# A nanobody against a helical face of D,D-heptose 1,7-bisphosphate phosphatase

An aspartate stands among aromatic rings on a helical face of the target, D,D-heptose 1,7-bisphosphate phosphatase from the Bacteroidota/Chlorobiota group. The binder is a nanobody (VHH) whose CDR2 loop lies across this residue. All structures and changes in binding described here are computed, not measured in the laboratory.

Target sequence: MPDNKAIFFDRDGIINYRIVGGYVESKHQFKFIPDFFDLFYLIKKIGYLAIIISNQQGVGKGILSLEDLEQIHSYMQKRLIDIFGFGFDDIYYCTDLTGSGSFRRKPNHGMLLEAIEKWNIDPKSSYMIGDSLTDVIAGKKAGTKTILINHYLTEKPVEADYLFKNLYQVADFLI

Starting nanobody: EVQLVESGGGLVQAGGSLRLSCVASGIGADLYVVAWYRQPPGNERDWVATILQRSTAYADSVKGRFTVSRDNAKNTLYLQMNSLEPEDTATYYCWDALRDIWGQGTLVTVSS

In silico complex, binder last:
């Protein structure tokens, strides 16, 4: 029987601010969303694994290298370790392009299945948090509960289990 | 630009207490995530505590003895250090984790 629970995070728009019309290409463009920190601390204290599930087609398009992406993730992890003494338990990303038929690329759930198997995760006890329908569809396909973050929507889409305006509300919901 | 200034360090006997301050100044000096670090003489910087918007976290070595707090009206963070031990001797720094800005540090010496 699976014995771990996880919070799966989209990266862009959840952990860090999106670049409008572009991609985060370096650590200097990676800016944490402040709401993230209290949620991250809470979930680790109450026993969740914290895992990133991210589409990164900018690498596939040649806009940034795989090395650039790994340096961004190393920067993110170092900052979290400096703040808390711990970072994310794992990071999954997919560089496949939109329309490539990729099983790993959200809204498909291949990355989630990889993490579930590696970490012996019970998806029914776990959440996928994202700011787009592609995130919640991927989570639903993998059997997780799903949280959509959107400041402006007033009605929950049928694909999502929960709709919140920000990550402080997610923290309130979880405890 | 944002600047951090620590104060309140000094010499104290073992068992004593000190309260350190970290004052943020400058345009946009709101503090979301701040950590206290300390650097014992001849050693690397060690994490002490982090203060978030809703939560605080402490290193095991200081739990129960140190308390962090904030006064948002003054843009000031505090580190209350009680039951001080000689091992707490260090230069104490505050760090704005979002801006990656460090203060100059304030020296705490705990005599036996």
């Amino acid at each position: 029987m699976p014995d771990n629970k996880a919070i799966f995070f989209d990266r862009d728009g959840i952990i860090n601010y999106r670049i409008v019309g572009g991609y985060v290409e370096s650590k200097h463009q990676f800016k944490f969303i402040p709401d993230f920190f209290d949620l991250f601390y809470l979930i680790k204290k109450i026993g969740y694994l914290a895992i990133i599930i991210s589409n990164q087609q900018g690498v596939g398009k040649g806009i940034l290298s795989l090395e650039d992406l790994e340096q961004i993730h190393s920067y993110m992890q170092k900052r979290l370790i400096d703040i808390f003494g711990f970072g994310f338990d794992d990071i999954y990303y997919c560089t496949d392009l939109t329309g490539s038929g990729s099983f790993r690329r959200k809204p498909n759930h291949g990355m989630l299945l990889e993490a579930i198997e590696k970490w012996n995760i019970d998806p029914k006890s776990s959440y996928m948090i994202g700011d787009s329908l592609t995130d919640v569809i991927a989570g639903k396909k993998a059997g997780t509960k799903t949280i959509l973050i959107n400041h402006y929507l007033t009605e929950k889409p049928v694909e999502a289990d929960y709709l919140f305006k920000n990550l402080y509300q997610v923290a309130d919901f979880l405890i | 630009e944002v600047q951090l200034v620590e104060s309140g360090g000094g010499l104290v006997q073992a068992g004593g207490s000190l309260r350190l301050s970290c004052v943020a100044s400058g345009i946009g000096a709101d503090l979301y995530v701040v950590a206290w670090y300390r650097q014992p003489p001849g050693n690397e910087r060690d994490w002490v505590a982090t203060i978030l918007q809703r939560s605080t976290a402490y290193a095991d070595s200081v739990k129960g003895r140190f308390t962090v707090s904030r006064d948002n009206a003054k843009n000031t963070l505090y580190l209350q250090m009680n039951s001080l031990e000689p091992e707490d001797t260090a230069t104490y720094y505050c760090w704005d984790a979002l801006r990656d800005i460090w203060g100059q540090g304030t020296l705490v010496t705990v005599s036996s």

Numbering is sequential along each chain and follows no antibody scheme. At the start, CDR2 hydrogen bonds to that aspartate, target Asp38, and touches target Tyr41 and Tyr168. CDR3 meets a second target helix, bearing Arg79, Asp82 and Ile83, while CDR1 reaches target Pro34 and Phe37. Each trial makes one mutation in the incumbent, the best design so far.

## The loop contacts with Asp38 and Arg79

The first trial is Arg54Gly, in CDR2, and the variant's predicted affinity for the target decreases sharply. The binder's arginine lies against target Asp38 and Tyr168, forms a salt bridge with Asp172 and makes a backbone hydrogen bond to Asp38. With glycine, the nanobody cannot be placed reliably on the target. Losing the side chain probably removes useful contact surface and may also loosen the loop.

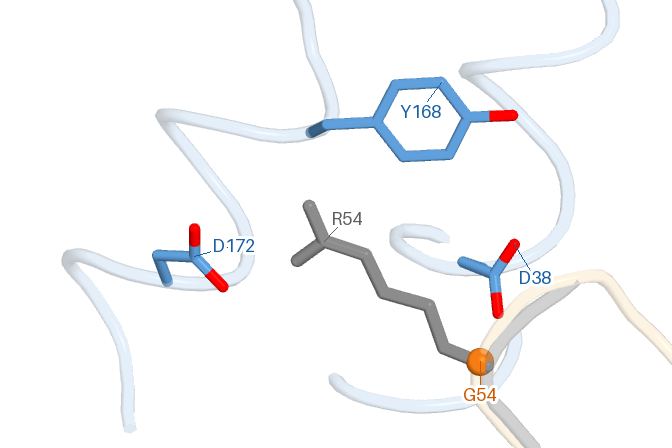
Arg54Gly is shown with target Asp38, Tyr168 and Asp172, with the old side chain in gray, the new residue in orange and the target's residues in blue. In every panel, a dashed line is a polar contact in that particular model; the text follows the consensus of the predictions, so the two can differ.

Following Ala97Asn, in CDR3, the nanobody is expected to bind far less tightly. The alanine rests on target Ile83 and makes a backbone hydrogen bond to Arg79. The variant yields no trustworthy arrangement of the complex, so its contacts are unknown, but a larger, polar side chain plausibly fits badly so near the isoleucine.

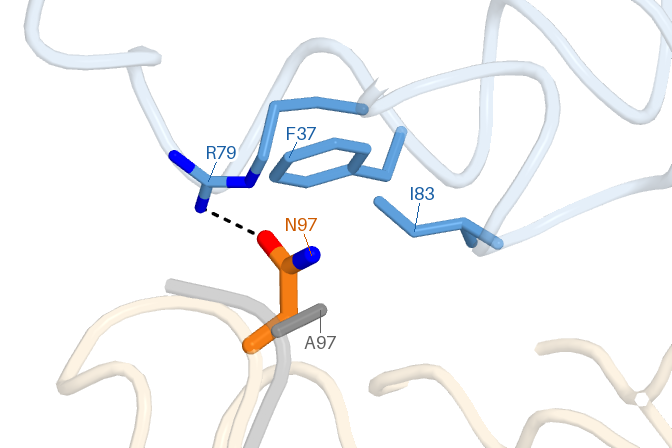
Ala97Asn is shown with target Phe37, Arg79 and Ile83.

## Around Ile83 and Pro34

For predicted binding, Thr50Ile in CDR2 is harmful. Threonine touches target Ile83 and hydrogen bonds to its backbone. Isoleucine reaches both Ile83 and Phe84 but has no hydroxyl for that bond, and the salt bridge from binder Asp100 to target Arg79 also disappears. The added nonpolar contact seems not to repay the disturbance, though no single loss can be blamed.

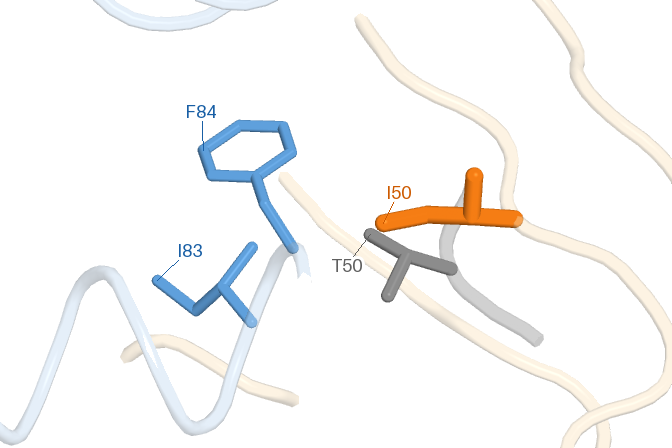
Thr50Ile is shown with target Ile83 and Phe84.

With Tyr32Val in CDR1, computed affinity roughly matches that of the incumbent. Valine meets target Pro34 as tyrosine does, while binder Thr50 loses its packing against target Ile83. A small nonpolar group apparently serves the proline about as well as a ring. The starting design remains the incumbent.

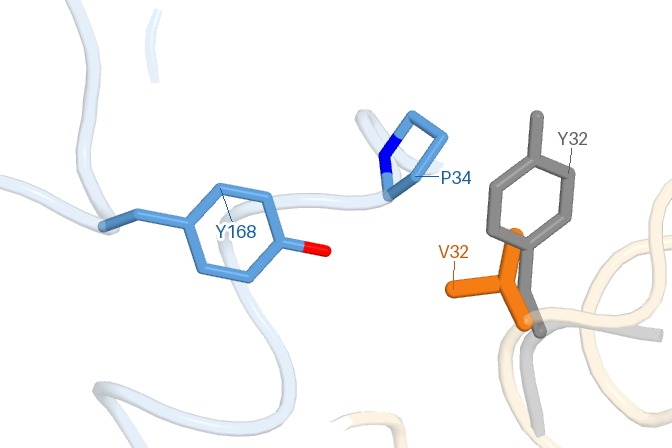
Tyr32Val is shown with target Pro34 and Tyr168.

## CDR2 along Tyr168 and Tyr41

The Arg54Met variant's predicted affinity is maintained. Methionine gives up the salt bridge but keeps the backbone hydrogen bond to target Asp38, and it lies along Asp38, Tyr168, Ala171 and Asp172. Elsewhere, some packing against target Ile83 and Phe37 lapses. Set beside glycine, this suggests that position 54 needs a substantial side chain more than a charge. The mutation is not kept.

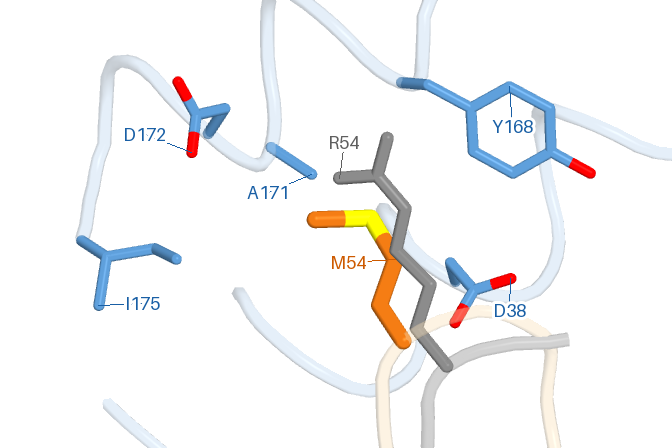
Arg54Met is shown with target Asp38, Tyr168, Ala171, Asp172 and Ile175.

Following Ser55Phe, also in CDR2, the nanobody is predicted to bind more tightly. Serine hydrogen bonds to target Asp38 through both backbone and side chain, and touches Tyr41. Phenylalanine makes neither bond and instead spreads over Asp38, Tyr41 and Leu42. Covering this largely nonpolar stretch of helix appears to outweigh those bonds, as well as the contacts that binder Val33 and Thr50 lose with target Ile83. This variant becomes the incumbent.

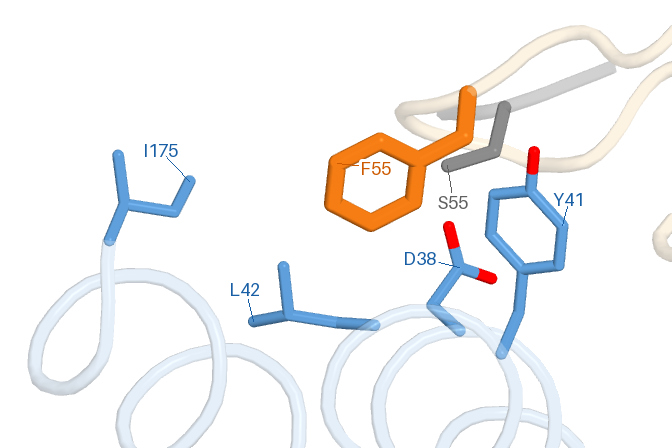
Ser55Phe is shown with target Asp38, Tyr41, Leu42 and Ile175.

For modelled binding, Ala57Phe, further along CDR2, is beneficial. Alanine reaches only target Tyr41, whereas the ring spans from Tyr41 to Ile83 and Phe84, probably filling nonpolar space between the two helices. Binder Val33, Leu52 and Arg54 also gain contact with target Ile83, Phe37 and Asp38, respectively. Phe57 is carried forward with Phe55.

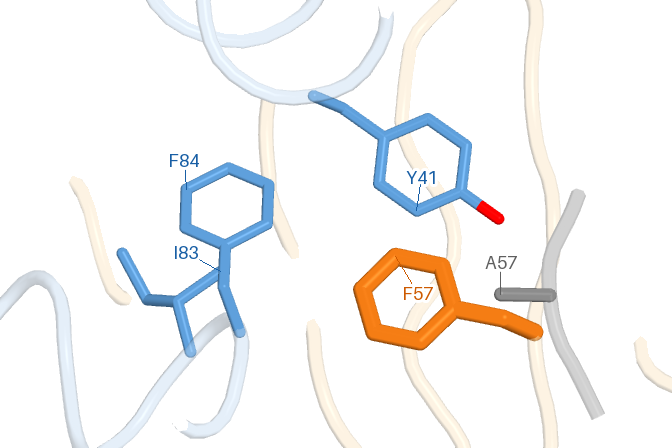
Ala57Phe is shown with target Tyr41, Ile83 and Phe84.

## CDR3 against the Arg79 helix

With Asp100Asn in CDR3, predicted affinity is about level with the incumbent's. The amide still leans on target Arg79 but cannot form the aspartate's salt bridge, and a backbone hydrogen bond from binder Leu98 to the same arginine is lost. Neither seems essential, perhaps because water competes well for polar groups at a surface. Asp100 stays.

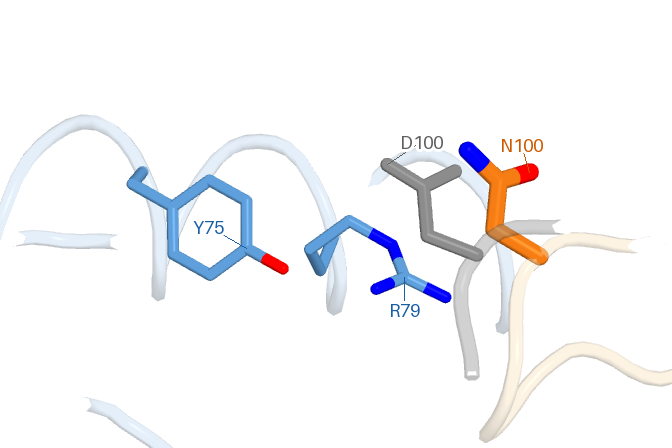
Asp100Asn is shown with target Tyr75 and Arg79.

The Ala97Val variant's computed affinity decreases. Valine retains the contact with target Ile83 but loses alanine's backbone hydrogen bond to Arg79. Binder Leu98 also loses its bond to that arginine, and binder Trp95 comes away from target Ile83. Since both asparagine and valine fall short, the likely constraint is size, with a small residue letting CDR3 approach the helix closely.

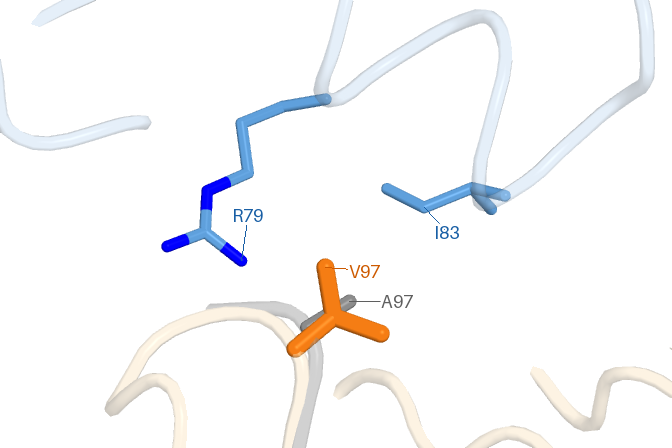
Ala97Val is shown with target Arg79 and Ile83.

## The CDR2 tip over Asp38

Following Phe55Arg, the nanobody is expected to bind much less tightly. Arginine forms a salt bridge and a backbone hydrogen bond with target Asp38 and still touches Tyr41, but the ring's packing against Asp38 and Leu42 is gone. So is the bond from binder Leu98 to target Arg79. Pairing charges carries a cost in shedding water, and here it seems a poor substitute for nonpolar cover.

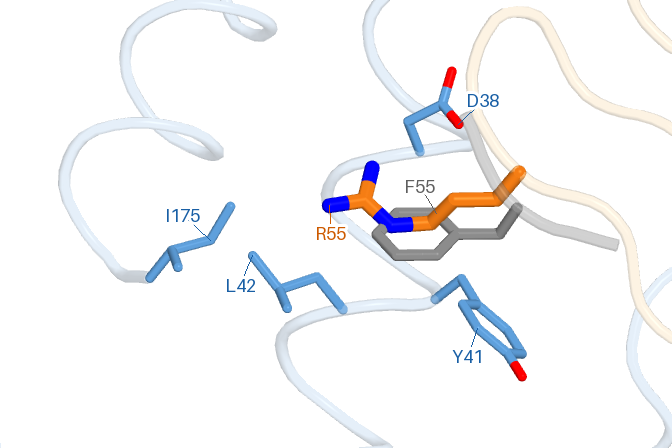
Phe55Arg is shown with target Asp38, Tyr41, Leu42 and Ile175.

For predicted binding, Arg54Gln is essentially inconsequential. Glutamine preserves the contacts with target Asp38 and Tyr168 and replaces the Asp172 salt bridge with a hydrogen bond, while binder Leu98 again loses its bond to target Arg79. As with methionine, the charge looks dispensable. The incumbent is unchanged.

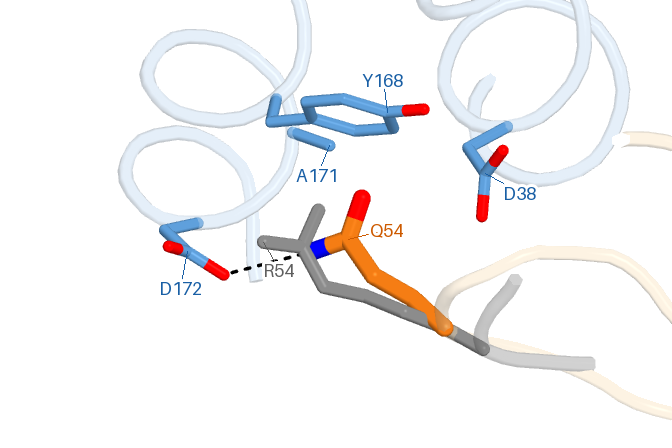
Arg54Gln is shown with target Asp38, Tyr168, Ala171 and Asp172.

With Arg54Trp, computed affinity increases relative to the incumbent. Tryptophan forfeits the salt bridge, keeps the backbone hydrogen bond to target Asp38, and covers Asp38, Tyr168, Ala171, Asp172 and Ile175. Arginine, methionine and glutamine do not pack against Ile175, so the breadth of the indole ring is a plausible source of the gain. Trp54 joins Phe55 and Phe57 in the incumbent.

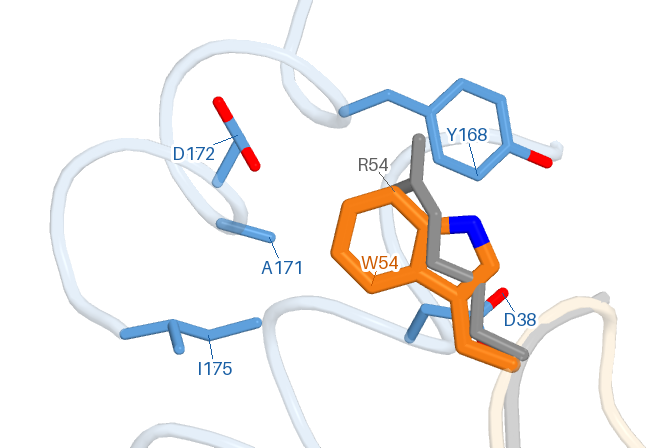
Arg54Trp is shown with target Asp38, Tyr168, Ala171, Asp172 and Ile175.

## The surface from Asp82 to Leu42

The Trp95Lys variant, altered in CDR3, has lower predicted affinity. Tryptophan lies across target Arg79, Asp82 and Ile83, whereas lysine only grazes Asp82 and forms no salt bridge with it. On the binder, Thr50 also loses its hydrogen bond, Asp100 its salt bridge and Trp54 its packing against target Asp38. The broad ring may help seat the whole nanobody.

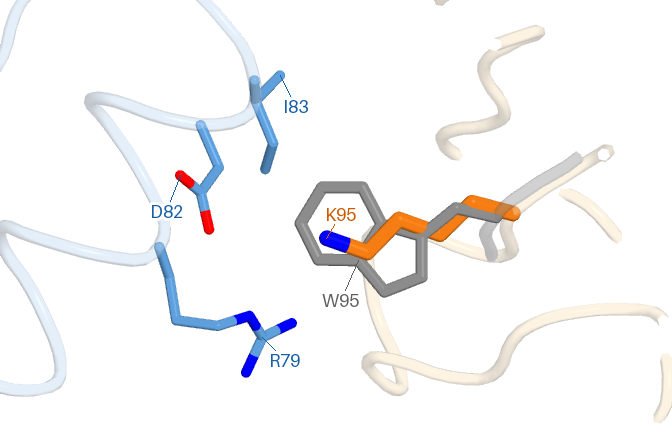
Trp95Lys is shown with target Arg79, Asp82 and Ile83.

Following Phe57Tyr, the nanobody is predicted to bind far less tightly. In the incumbent, Phe57 now rests against target Tyr41 and Phe84. Tyrosine keeps both contacts and adds a hydrogen bond to the Ile83 backbone, but binder Trp54 and Leu98 lose packing against target Asp38 and Phe37, respectively. The hydroxyl may be costly to bury, although the contacts do not explain so large a drop.

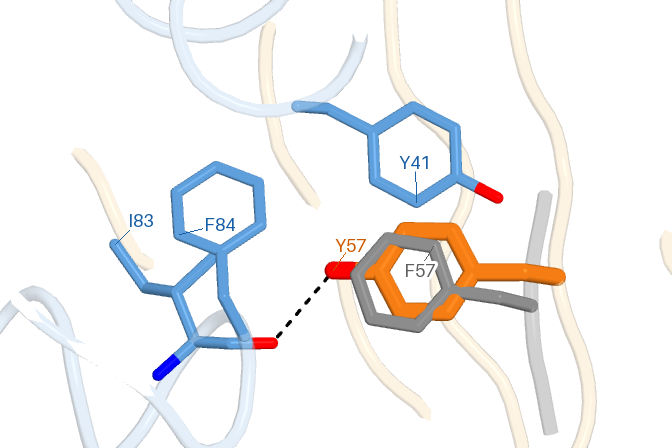
Phe57Tyr is shown with target Tyr41, Ile83 and Phe84.

For modelled binding, Phe55Gly is severely harmful. Where the ring covers target Asp38, Tyr41 and Leu42, glycine makes only faint contact with Asp38. Like serine and arginine, it misses Leu42, which supports the inference that this position rewards nonpolar coverage. Extra backbone flexibility may add to the cost.

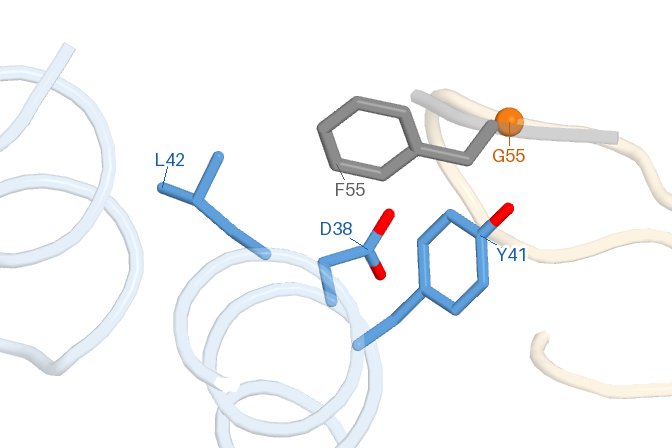
Phe55Gly is shown with target Asp38, Tyr41 and Leu42.

## The interface as a whole

The best design overall carries Arg54Trp, Ser55Phe and Ala57Phe. It is predicted to bind far better than the starting nanobody, and its interface is modelled with confidence.

Final nanobody: EVQLVESGGGLVQAGGSLRLSCVASGIGADLYVVAWYRQPPGNERDWVATILQWFTFYADSVKGRFTVSRDNAKNTLYLQMNSLEPEDTATYYCWDALRDIWGQGTLVTVSS

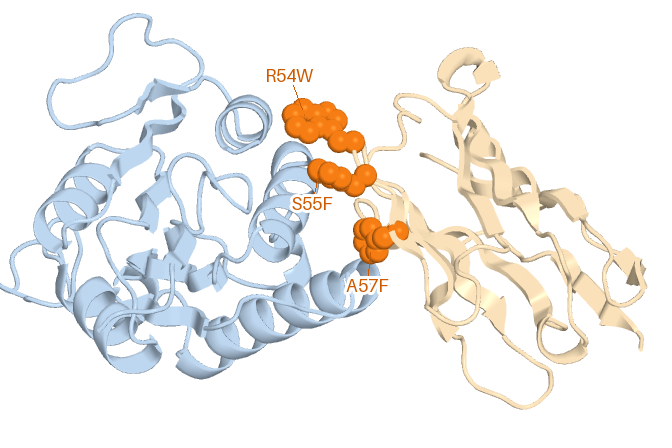
The final complex is shown with the target in pale blue, the binder in pale orange and the side chains from Arg54Trp, Ser55Phe and Ala57Phe as orange spheres.

Against this target, the predictions favor an aromatic CDR2. They prefer tryptophan at binder position 54, covering the target from Tyr168 to Ile175 while the backbone bonds to Asp38. They prefer phenylalanine at 55, over target Tyr41 and Leu42, and at 57, between target Tyr41 and Phe84. Around target Ile83, they favor keeping the binder's broad Trp95, small Ala97 and hydroxyl-bearing Thr50. Binder position 32 tolerates valine, and the charges at 54 and 100 appear optional.

The predictions disfavor glycine at 54 or 55, a basic side chain in place of the ring at 55 or 95, added bulk at 97, isoleucine at 50 and a hydroxyl on the ring at 57. Despite the charged residues on this face, they reward well-fitted nonpolar surface more than added hydrogen bonds or salt bridges.